# Three Helices on a Mixed Surface: A Minibinder for a Fumarylacetoacetate Hydrolase Family Protein

The target is a fumarylacetoacetate hydrolase family protein from Burkholderiales. Its binding site poses a mixed chemical problem. Greasy side chains (L96, V136, F190, M231, L232) lie close to charged ones (E98, R143, K150, E233), and loops around P64, T193 and C229 add exposed backbone. A binder must cover the greasy parts without leaving the charges and backbone polar groups unanswered.

Target sequence: MSTPVQAVAEALVAAHRQQRTVAAAPFESLLQEAGQAYAVQEEVARTMRWFDRPVPQHWKSGGPSRTGTLTHAGLPPQHVWASPADASGTHFNWRLIEAEVAVRLARDVSPADAQAFDAARTAQWLDGMTVSIEIVDSRWENRAASALLKLADLQSHGALVLGQWRPLEARDWAQQACTVQIGTAAPQSFRGTYALGDPVWLLPTWLRHVTRQGATVPRGTVITTGTWCGMLEAKPGEKVMAVFEGIGEAEVQL

The binder is a 63-residue minibinder with three helices. Helix 1 sets E9 against target R143 and R17 against target E233. Helix 2 crosses the center of the site, and helix 3 runs along the loops near P64 and T193.

Starting binder sequence: MINVAALDEKELIFYMRVAKKEGNTELFALYSWAYHAKFILGSTEEEVEEALEELREFLREAA

Here is the predicted structure of the unmutated complex.
Amino acid sequence: MSTPVQAVAEALVAAHRQQRTVAAAPFESLLQEAGQAYAVQEEVARTMRWFDRPVPQHWKSGGPSRTGTLTHAGLPPQHVWASPADASGTHFNWRLIEAEVAVRLARDVSPADAQAFDAARTAQWLDGMTVSIEIVDSRWENRAASALLKLADLQSHGALVLGQWRPLEARDWAQQACTVQIGTAAPQSFRGTYALGDPVWLLPTWLRHVTRQGATVPRGTVITTGTWCGMLEAKPGEKVMAVFEGIGEAEVQL
Amino acid sequence: MINVAALDEKELIFYMRVAKKEGNTELFALYSWAYHAKFILGSTEEEVEEALEELREFLREAA
Repeated sequence: MSTPVQAVAEALVAAHRQQRTVAAAPFESLLQEAGQAYAVQEEVARTMRWFDRPVPQHWKSGGPSRTGTLTHAGLPPQHVWASPADASGTHFNWRLIEAEVAVRLARDVSPADAQAFDAARTAQWLDGMTVSIEIVDSRWENRAASALLKLADLQSHGALVLGQWRPLEARDWAQQACTVQIGTAAPQSFRGTYALGDPVWLLPTWLRHVTRQGATVPRGTVITTGTWCGMLEAKPGEKVMAVFEGIGEAEVQL
Repeated sequence: MINVAALDEKELIFYMRVAKKEGNTELFALYSWAYHAKFILGSTEEEVEEALEELREFLREAA
């Protein structure tokens, strides 16, 4: 008899391999806490053979607010692309769009470093920033699947597109403009619409998560830090362009 | 007064599309973000309420 973690992981592996969704209802009571959802992420990654290193090179992290729970997921390398990206040959069950800021580590981060993280020195730990687009997808059939099942499913990750890297610099994030154009529609504009205020605010929590089992996070590891545009709808065949004023741009053909 | 945190998926999509058509960027951002929290993150209604209050604060500062 499969454990709860194994049962959820098997369903998600099947959904990935068959490029389809699976009904969430049979699994809604199997996970009771976030630790099990993270164990599912790890089991799916192992079975799918996504990673050739102990710590994934690309991550997402975020949450609804500074008082809410932050969640994390290591991202499959096969769906991490440099802008301009062409996703027209890639299957997605959903095509929702999120525009974000990603940052990159300048140094290895040991478990001891993560515990002692000094936010005043955040710039010394990062060597770059860029614009990112997350294509949001799901292996669960409906959008009302529970938070634990979504977390087990890489927090609804589909793909990550990374723009050109540039040096990290201090910014007035409340005034940071972001525009997103999808297809032939007029660009949509956002200013300061980031739930956590500052993209690097989440780094201590994320680093403690990644190092929780004793691994060192290598320099060059990338994390995308959550949406500035909430969620935007896109259709097959549409091009997506995200621009963050003063930072850069990222582009993907769906 | 609309309780954004309590809206279901179809209601949020409807209000997002109306705000977009009317060019109301602030209101679009609120609905779009509520959708993200509820249906992409799976946040509780209480978490969404807290997040929307913080987002409204950022929007006031950006104006």

Nothing here was measured in a laboratory: the structures and the effects on binding are all output from a structure prediction model. Each variant is compared with the parent sequence, the best design so far, and its edits are carried forward only where the text says so.

## H36S + F39E + E50H

In the parent sequence, binder H36 hydrogen-bonds to target E98 and packs on T227 and G230. F39 packs on R143 while its backbone bonds to K150, and E50 hydrogen-bonds to T67. The predicted effect of the three edits is strongly negative. The variant has no reliably placed interface, so new contacts cannot be read. Serine is probably too small to replace histidine's packing, but the edits are not separated.

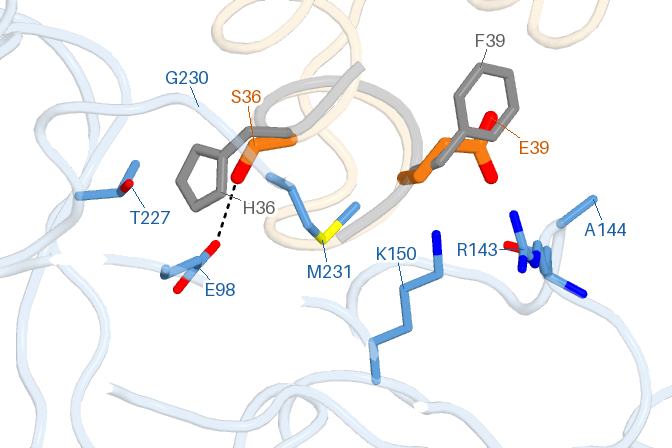
Binder edits H36S and F39E near target residues E98, R143, K150, T227 and M231, with the old side chains gray, the new ones orange and the target blue. Here and below, any dashes link polar atoms that lie close in one sampled model; the discussion ignores those that don't recur across predictions.

## M16H + T25V + E47A

M16, on helix 1, packs on target M231. T25 and E47 sit at the margins, lightly touching S189 and P64. This variant is predicted to bind far more weakly. H16 now hydrogen-bonds to the backbone of M231, V25 stays marginal and A47 makes no steady contact; S32 also loses its bond to the backbone of C229. One likely factor is the loss of methionine's greasy packing, which a polar ring replaces poorly.

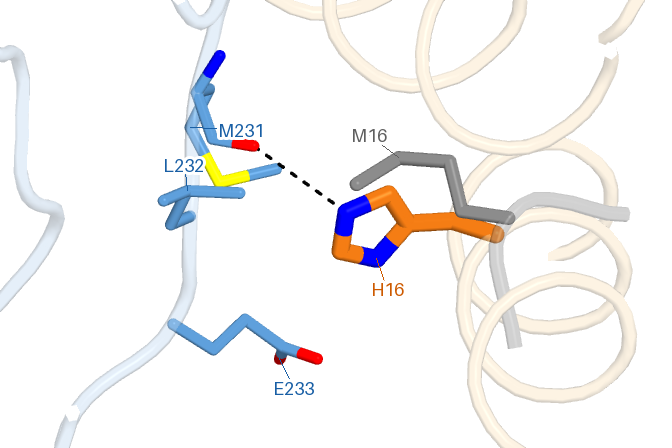
Binder edit M16H beside target residues M231, L232 and E233.

## M16K + S43Y + E61M

M16 again starts packed on target M231. S43, in the loop after helix 2, grazes P64, and the backbone of E61 bonds to Q175. Predicted affinity falls sharply, and the model gives no trustworthy placement for the new side chains. A charged lysine is a poor match for a greasy methionine neighbor, which may contribute; the other two edits could matter as well.

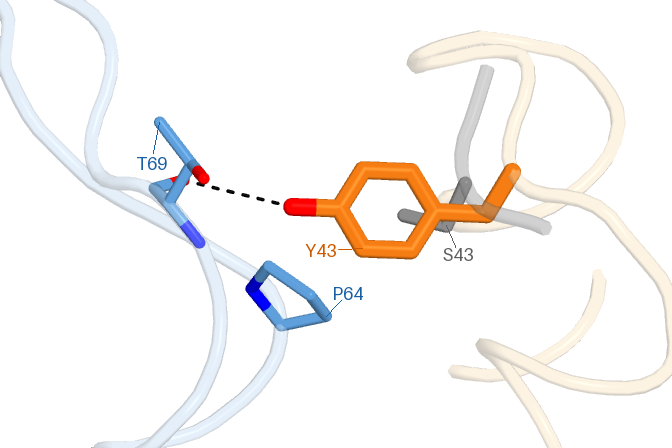
Binder edit S43Y near target residues P64 and T69.

## F28L + E47M + E50A

F28, on helix 2, packs on target Q188, F190 and L232. E47 lies near P64, and E50 hydrogen-bonds to T67. The variant comes out far behind in the prediction. L28 keeps Q188 and L232 but loses F190, and M47 gains packing on P64, while A50 drops the bond to T67. Losing an aromatic side chain beside F190 is a plausible cost, though E50A removes a polar contact at the same time.

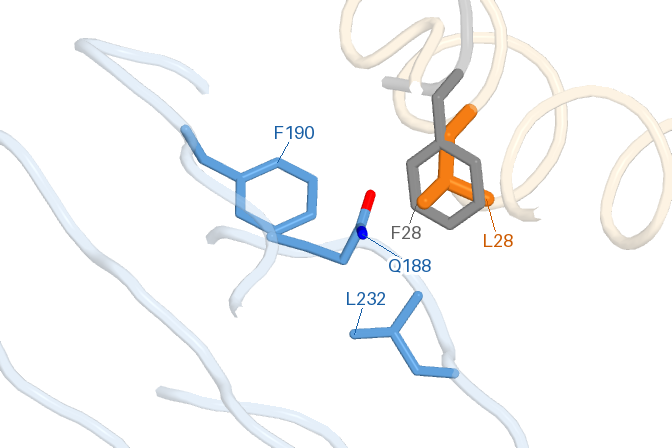
Binder edit F28L against target residues Q188, F190 and L232.

## I40H + G42Y

I40 packs on target V136 and M231, deep in the greasy part of the site. G42, where helix 2 gives way to a loop, lightly touches A147 and K150. Together the edits are predicted to diminish binding greatly, with no dependable pose to inspect. Histidine is more polar than isoleucine and probably suits V136 and M231 less well; tyrosine also puts a large ring where there was no side chain.

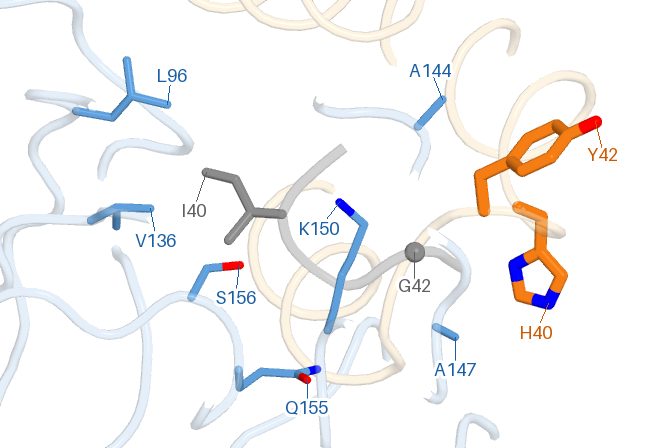
Binder edits I40H and G42Y, laid onto the earlier design's pose, near target residues V136, A147, K150 and Q155.

## L41I + F58L + E61Y

L41 packs on target G63, P64 and Q155. On helix 3, F58 packs on G197 and the backbone of E61 bonds to Q175. The prediction shows essentially no change, and the parent sequence stays in place. I41 still packs on G63 and P64, and its backbone bonds to Q155. L58 only brushes G192 and Y194, Y61 packs on A174, and E50 loses T67. Leucine and isoleucine are similar in size and greasiness, which may be why position 41 tolerates the swap.

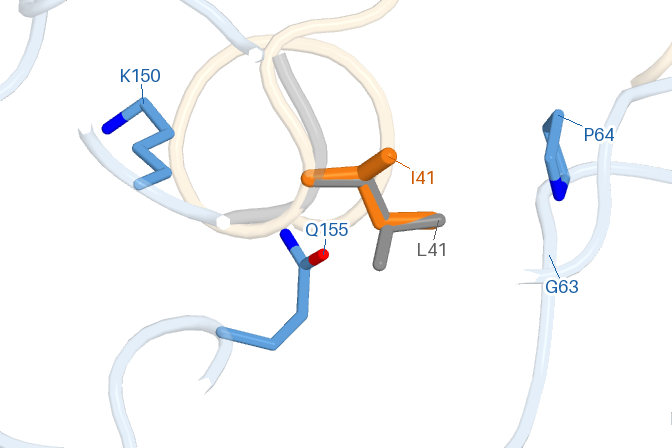
Binder edit L41I beside target residues G63, P64 and Q155.

## E9I + F28R + E50R

E9 forms a salt bridge with target R143. F28 packs on Q188, F190 and L232, and E50 hydrogen-bonds to T67. Predicted binding weakens by a large margin. I9 still packs on R143 but cannot pair with its charge, while R28 and R50 make only light contacts. M16 and R17 also lose their contacts with M231 and E233, despite some gains along helix 3. Placing a charge at 28, beside greasy F190 and L232, is a likely part of the problem.

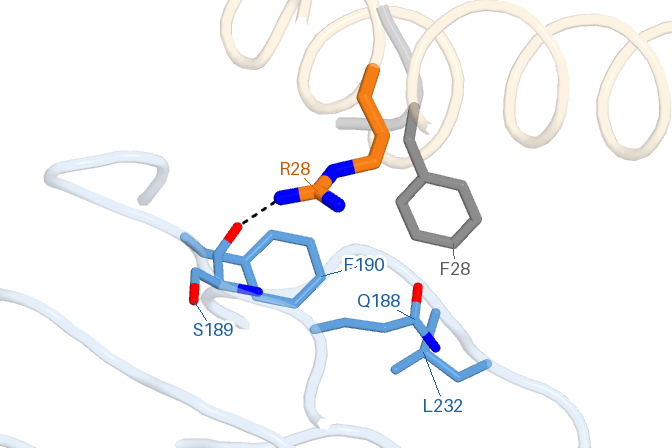
Binder edit F28R near target residues Q188, S189, F190 and L232.

## F28E + L55G + A62P

F28 holds the same greasy patch, L55 packs on target T193, and A62 packs on R191 near the end of helix 3. The predicted effect is strongly negative, and the interface cannot be placed with confidence. Glutamate brings charge to a greasy patch, while glycine and proline both tend to disturb helices. Any of these could contribute, and the variant does not separate them.

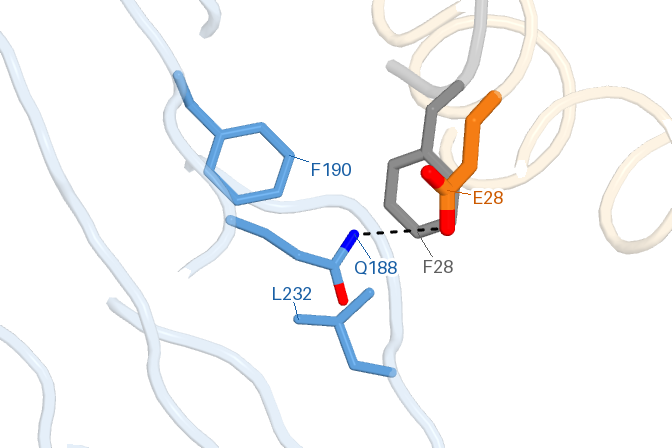
Binder edit F28E facing target residues Q188, F190 and L232.

## A29M + A37V

A29 barely reaches target F190 and T193, and A37 has no steady contact, although both lie on helix 2. This variant is predicted to bind more tightly, and both edits are carried forward. M29 packs on F190, T193, W228, C229 and G230, and V37 packs on P64. S32 gives up its bonds to the backbone of C229 and M231, so the gain comes despite lost polar contacts. The likely reason is that larger greasy side chains cover surface that alanine leaves open.

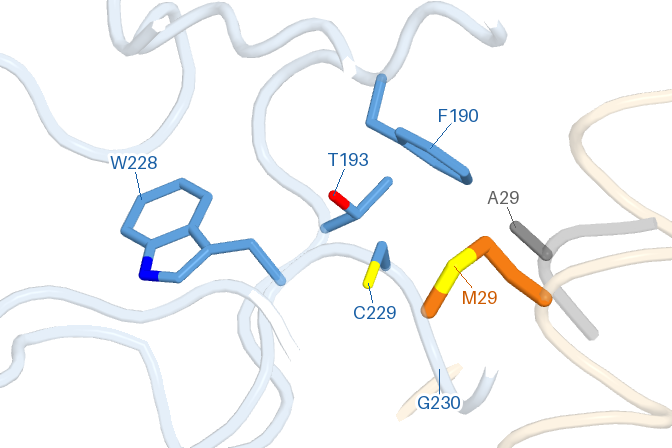
Binder edit A29M among target residues F190, T193, W228, C229 and G230.

## F28Y + A51L + E54D

In the new parent sequence, F28 packs on target F190 and L232, and A51 on P64. E54 packs on S65 and hydrogen-bonds to T67 and the backbone of R66. The variant falls far behind in the prediction. Y28 keeps the aromatic contacts and adds Q188, and L51 still packs on P64, but the shorter D54 only grazes T67. I13 and M16 on helix 1 lose E233 and M231. The contacts do not show which edit is responsible.

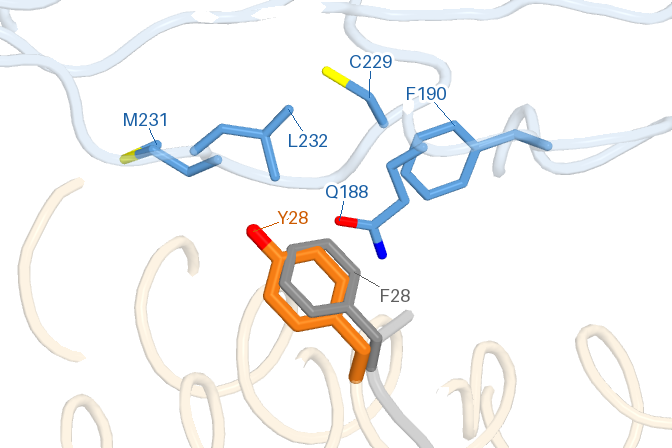
Binder edit F28Y beside target residues Q188, F190, M231 and L232.

## T25I + F58L

T25 packs on target F190 at the start of helix 2, and F58 packs on A195, L196 and G197. Predicted affinity is practically unchanged, and neither edit is kept. I25 touches S189 and F190 lightly, and L58 retains A195. M29 loses W228, while W33 gains a bond to the backbone of P64 and E54 one to S65. These gains and losses may roughly cancel.

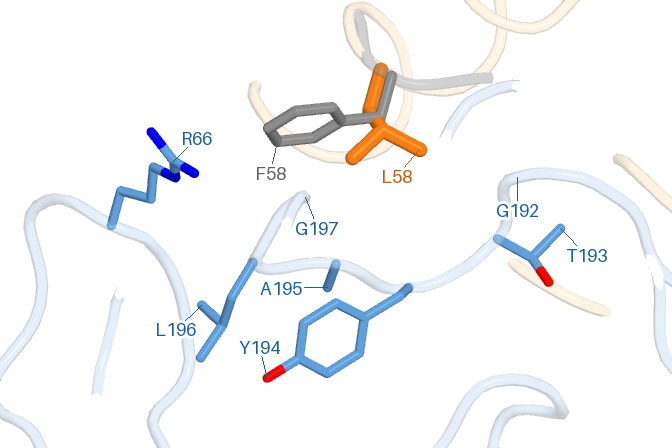
Binder edit F58L near target residues T193, Y194, A195, L196 and G197.

## T25F + L41A

T25 touches target F190, while L41 packs on G63, P64 and Q155. The pair is predicted to diminish binding severely. F25 still packs on F190, but A41 loses its packing and only skims A147, K150 and Q155. I13 also loses E233. The small alanine probably leaves the area around P64 poorly filled, although T25F cannot be excluded as a cause.

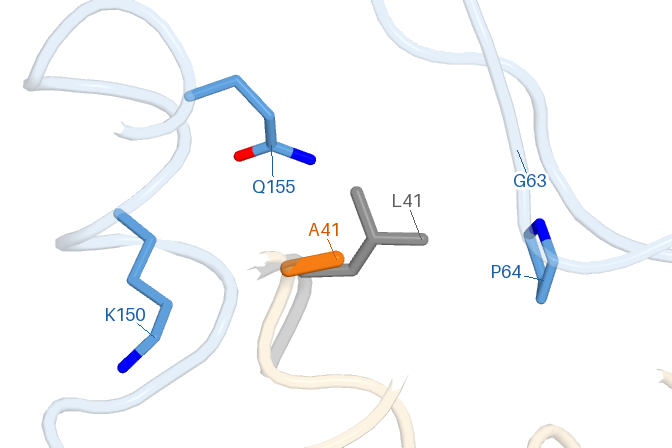
Binder edit L41A beside target residues G63, P64 and Q155.

## M29S + G42F

M29 packs across target F190, T193, W228, C229 and G230. G42 lightly touches A145, A147 and K150. With both edits, predicted affinity drops steeply and no clear pose emerges. Serine is smaller and more polar than methionine, so it likely gives up much of the greasy coverage; the bulky phenylalanine at 42 may also interfere.

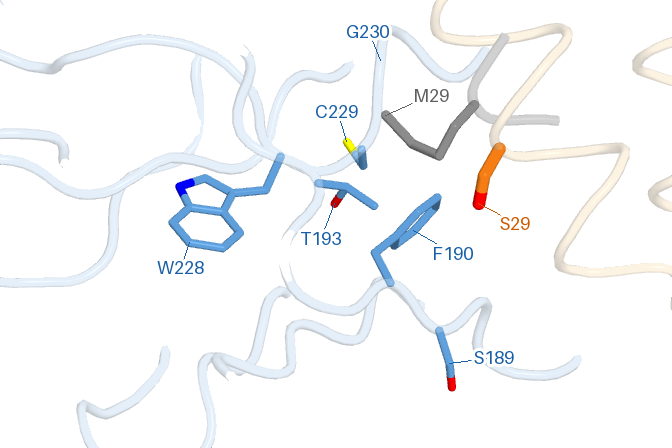
Binder edit M29S among target residues F190, T193, W228, C229 and G230.

## Y35Q + F39L + F58Y

Y35 hydrogen-bonds to target R143 and packs on M231. F39 packs on R143 and A144 with its backbone bonded to K150, and F58 packs on A195, L196 and G197. The variant is predicted to bind more weakly. Q35 keeps M231 but not R143, L39 keeps only the backbone bond, and Y58 keeps only G197. The reduced contact with R143 may explain part of the loss, since two of the edits weaken it.

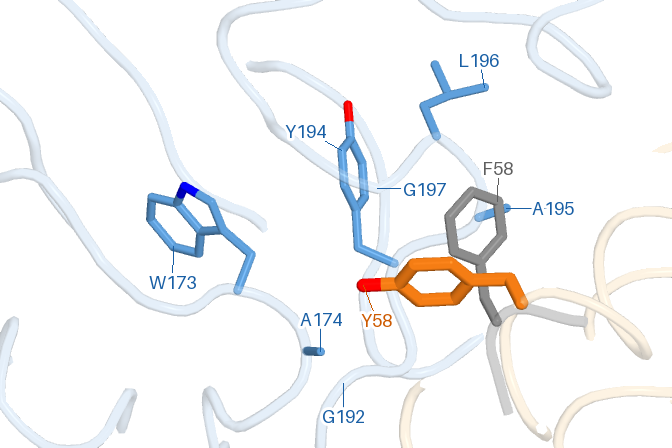
Binder edit F58Y near target residues Y194, A195, L196 and G197.

## V37I + L55I

V37 packs on target P64, and L55 packs on A195. Both edits swap one greasy side chain for another, yet the predicted effect is negative. I37 and I55 keep those contacts, while M29 loses G230 and F58 loses L196. The direct contacts offer no clear explanation.

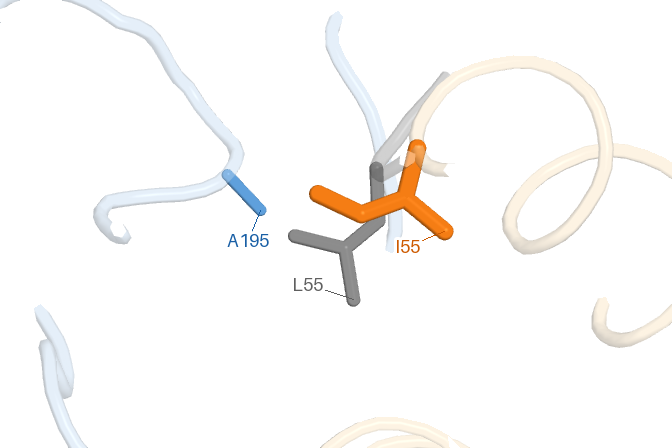
Binder edit L55I against target residue A195.

## F39I + L55I + F58K

F39 packs on target R143 and A144, L55 on A195, and F58 on A195, L196 and G197. This variant comes out ahead in the prediction, and all three edits join the parent sequence. I39 keeps R143 and the backbone bond to K150, I55 reaches T193 as well as A195, and K58 still packs on A195. Elsewhere, S32 regains its bond to the backbone of C229 and Y35 packs on L96. The added reach of I55 may help, but the gain belongs to the set.

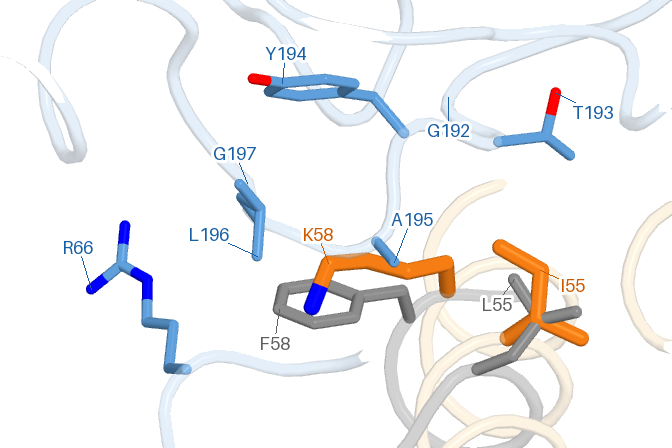
Binder edits L55I and F58K near target residues T193, Y194, A195, L196 and G197.

## R17H + K20P + E54M

R17 forms a salt bridge with target E233, K20 packs on Q188, and E54 now only brushes A195. The predicted effect is strongly negative. H17 keeps a hydrogen bond to E233, P20 loses steady contact, and M54 packs on A195. I13 loses E233 and F28 loses F190. Proline's tendency to disrupt a helix is a plausible cause, but the edits are not tested apart.

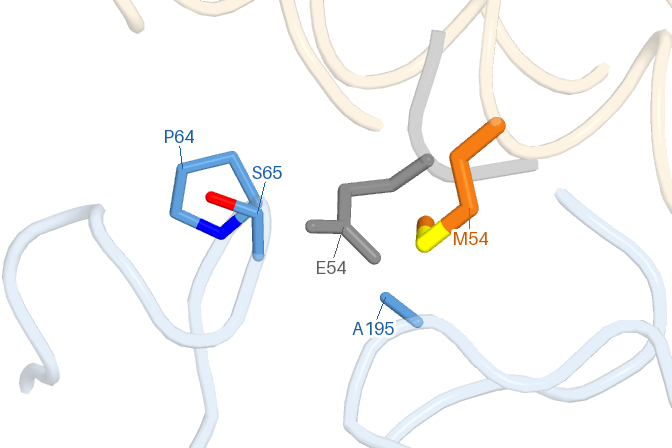
Binder edit E54M near target residues P64, S65 and A195.

## The best design

The best predicted design carries A29M, A37V, F39I, L55I and F58K, and it comes out far ahead of the starting sequence.

Final binder sequence: MINVAALDEKELIFYMRVAKKEGNTELFMLYSWAYHVKIILGSTEEEVEEALEEIREKLREAA

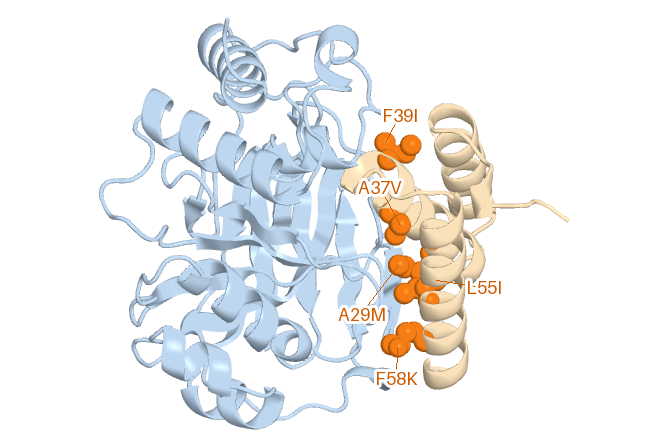
The whole final complex, with the target pale blue, the binder pale orange and the side chains that differ from the start shown as orange spheres.

## What this target wants from a binder

The predictions favor a helix 2 that presents a broad greasy face. At 28, phenylalanine suits target F190 and L232; every replacement comes out far behind, though always alongside other edits, and tyrosine keeps the contacts. Position 29 favors methionine over alanine or serine, and 37 appears to favor valine. I40 fits V136 and M231, while 41 needs a branched greasy side chain, leucine or isoleucine, rather than alanine. On helix 1, M16 suits M231 better than histidine or lysine does, as far as grouped edits can show.

Polar partners should meet the charges around this greasy center: E9 and Y35 for target R143, R17 for E233, and H36 for E98. Changes at these positions accompany losses, but none is tested alone.

The edges are more forgiving. Position 58 accepts leucine without a predicted penalty and lysine within an improved set. Isoleucine works at 39 and 55 in that same set, although L55I also appears in a weaker variant with V37I, so its value depends on its companions.

The predictions advise against charge at 28, large aromatic rings at 42 and proline within the helices. They also urge caution in removing E50, whose contact with target T67 is lost or weakened in several weaker variants, but also in one that holds even.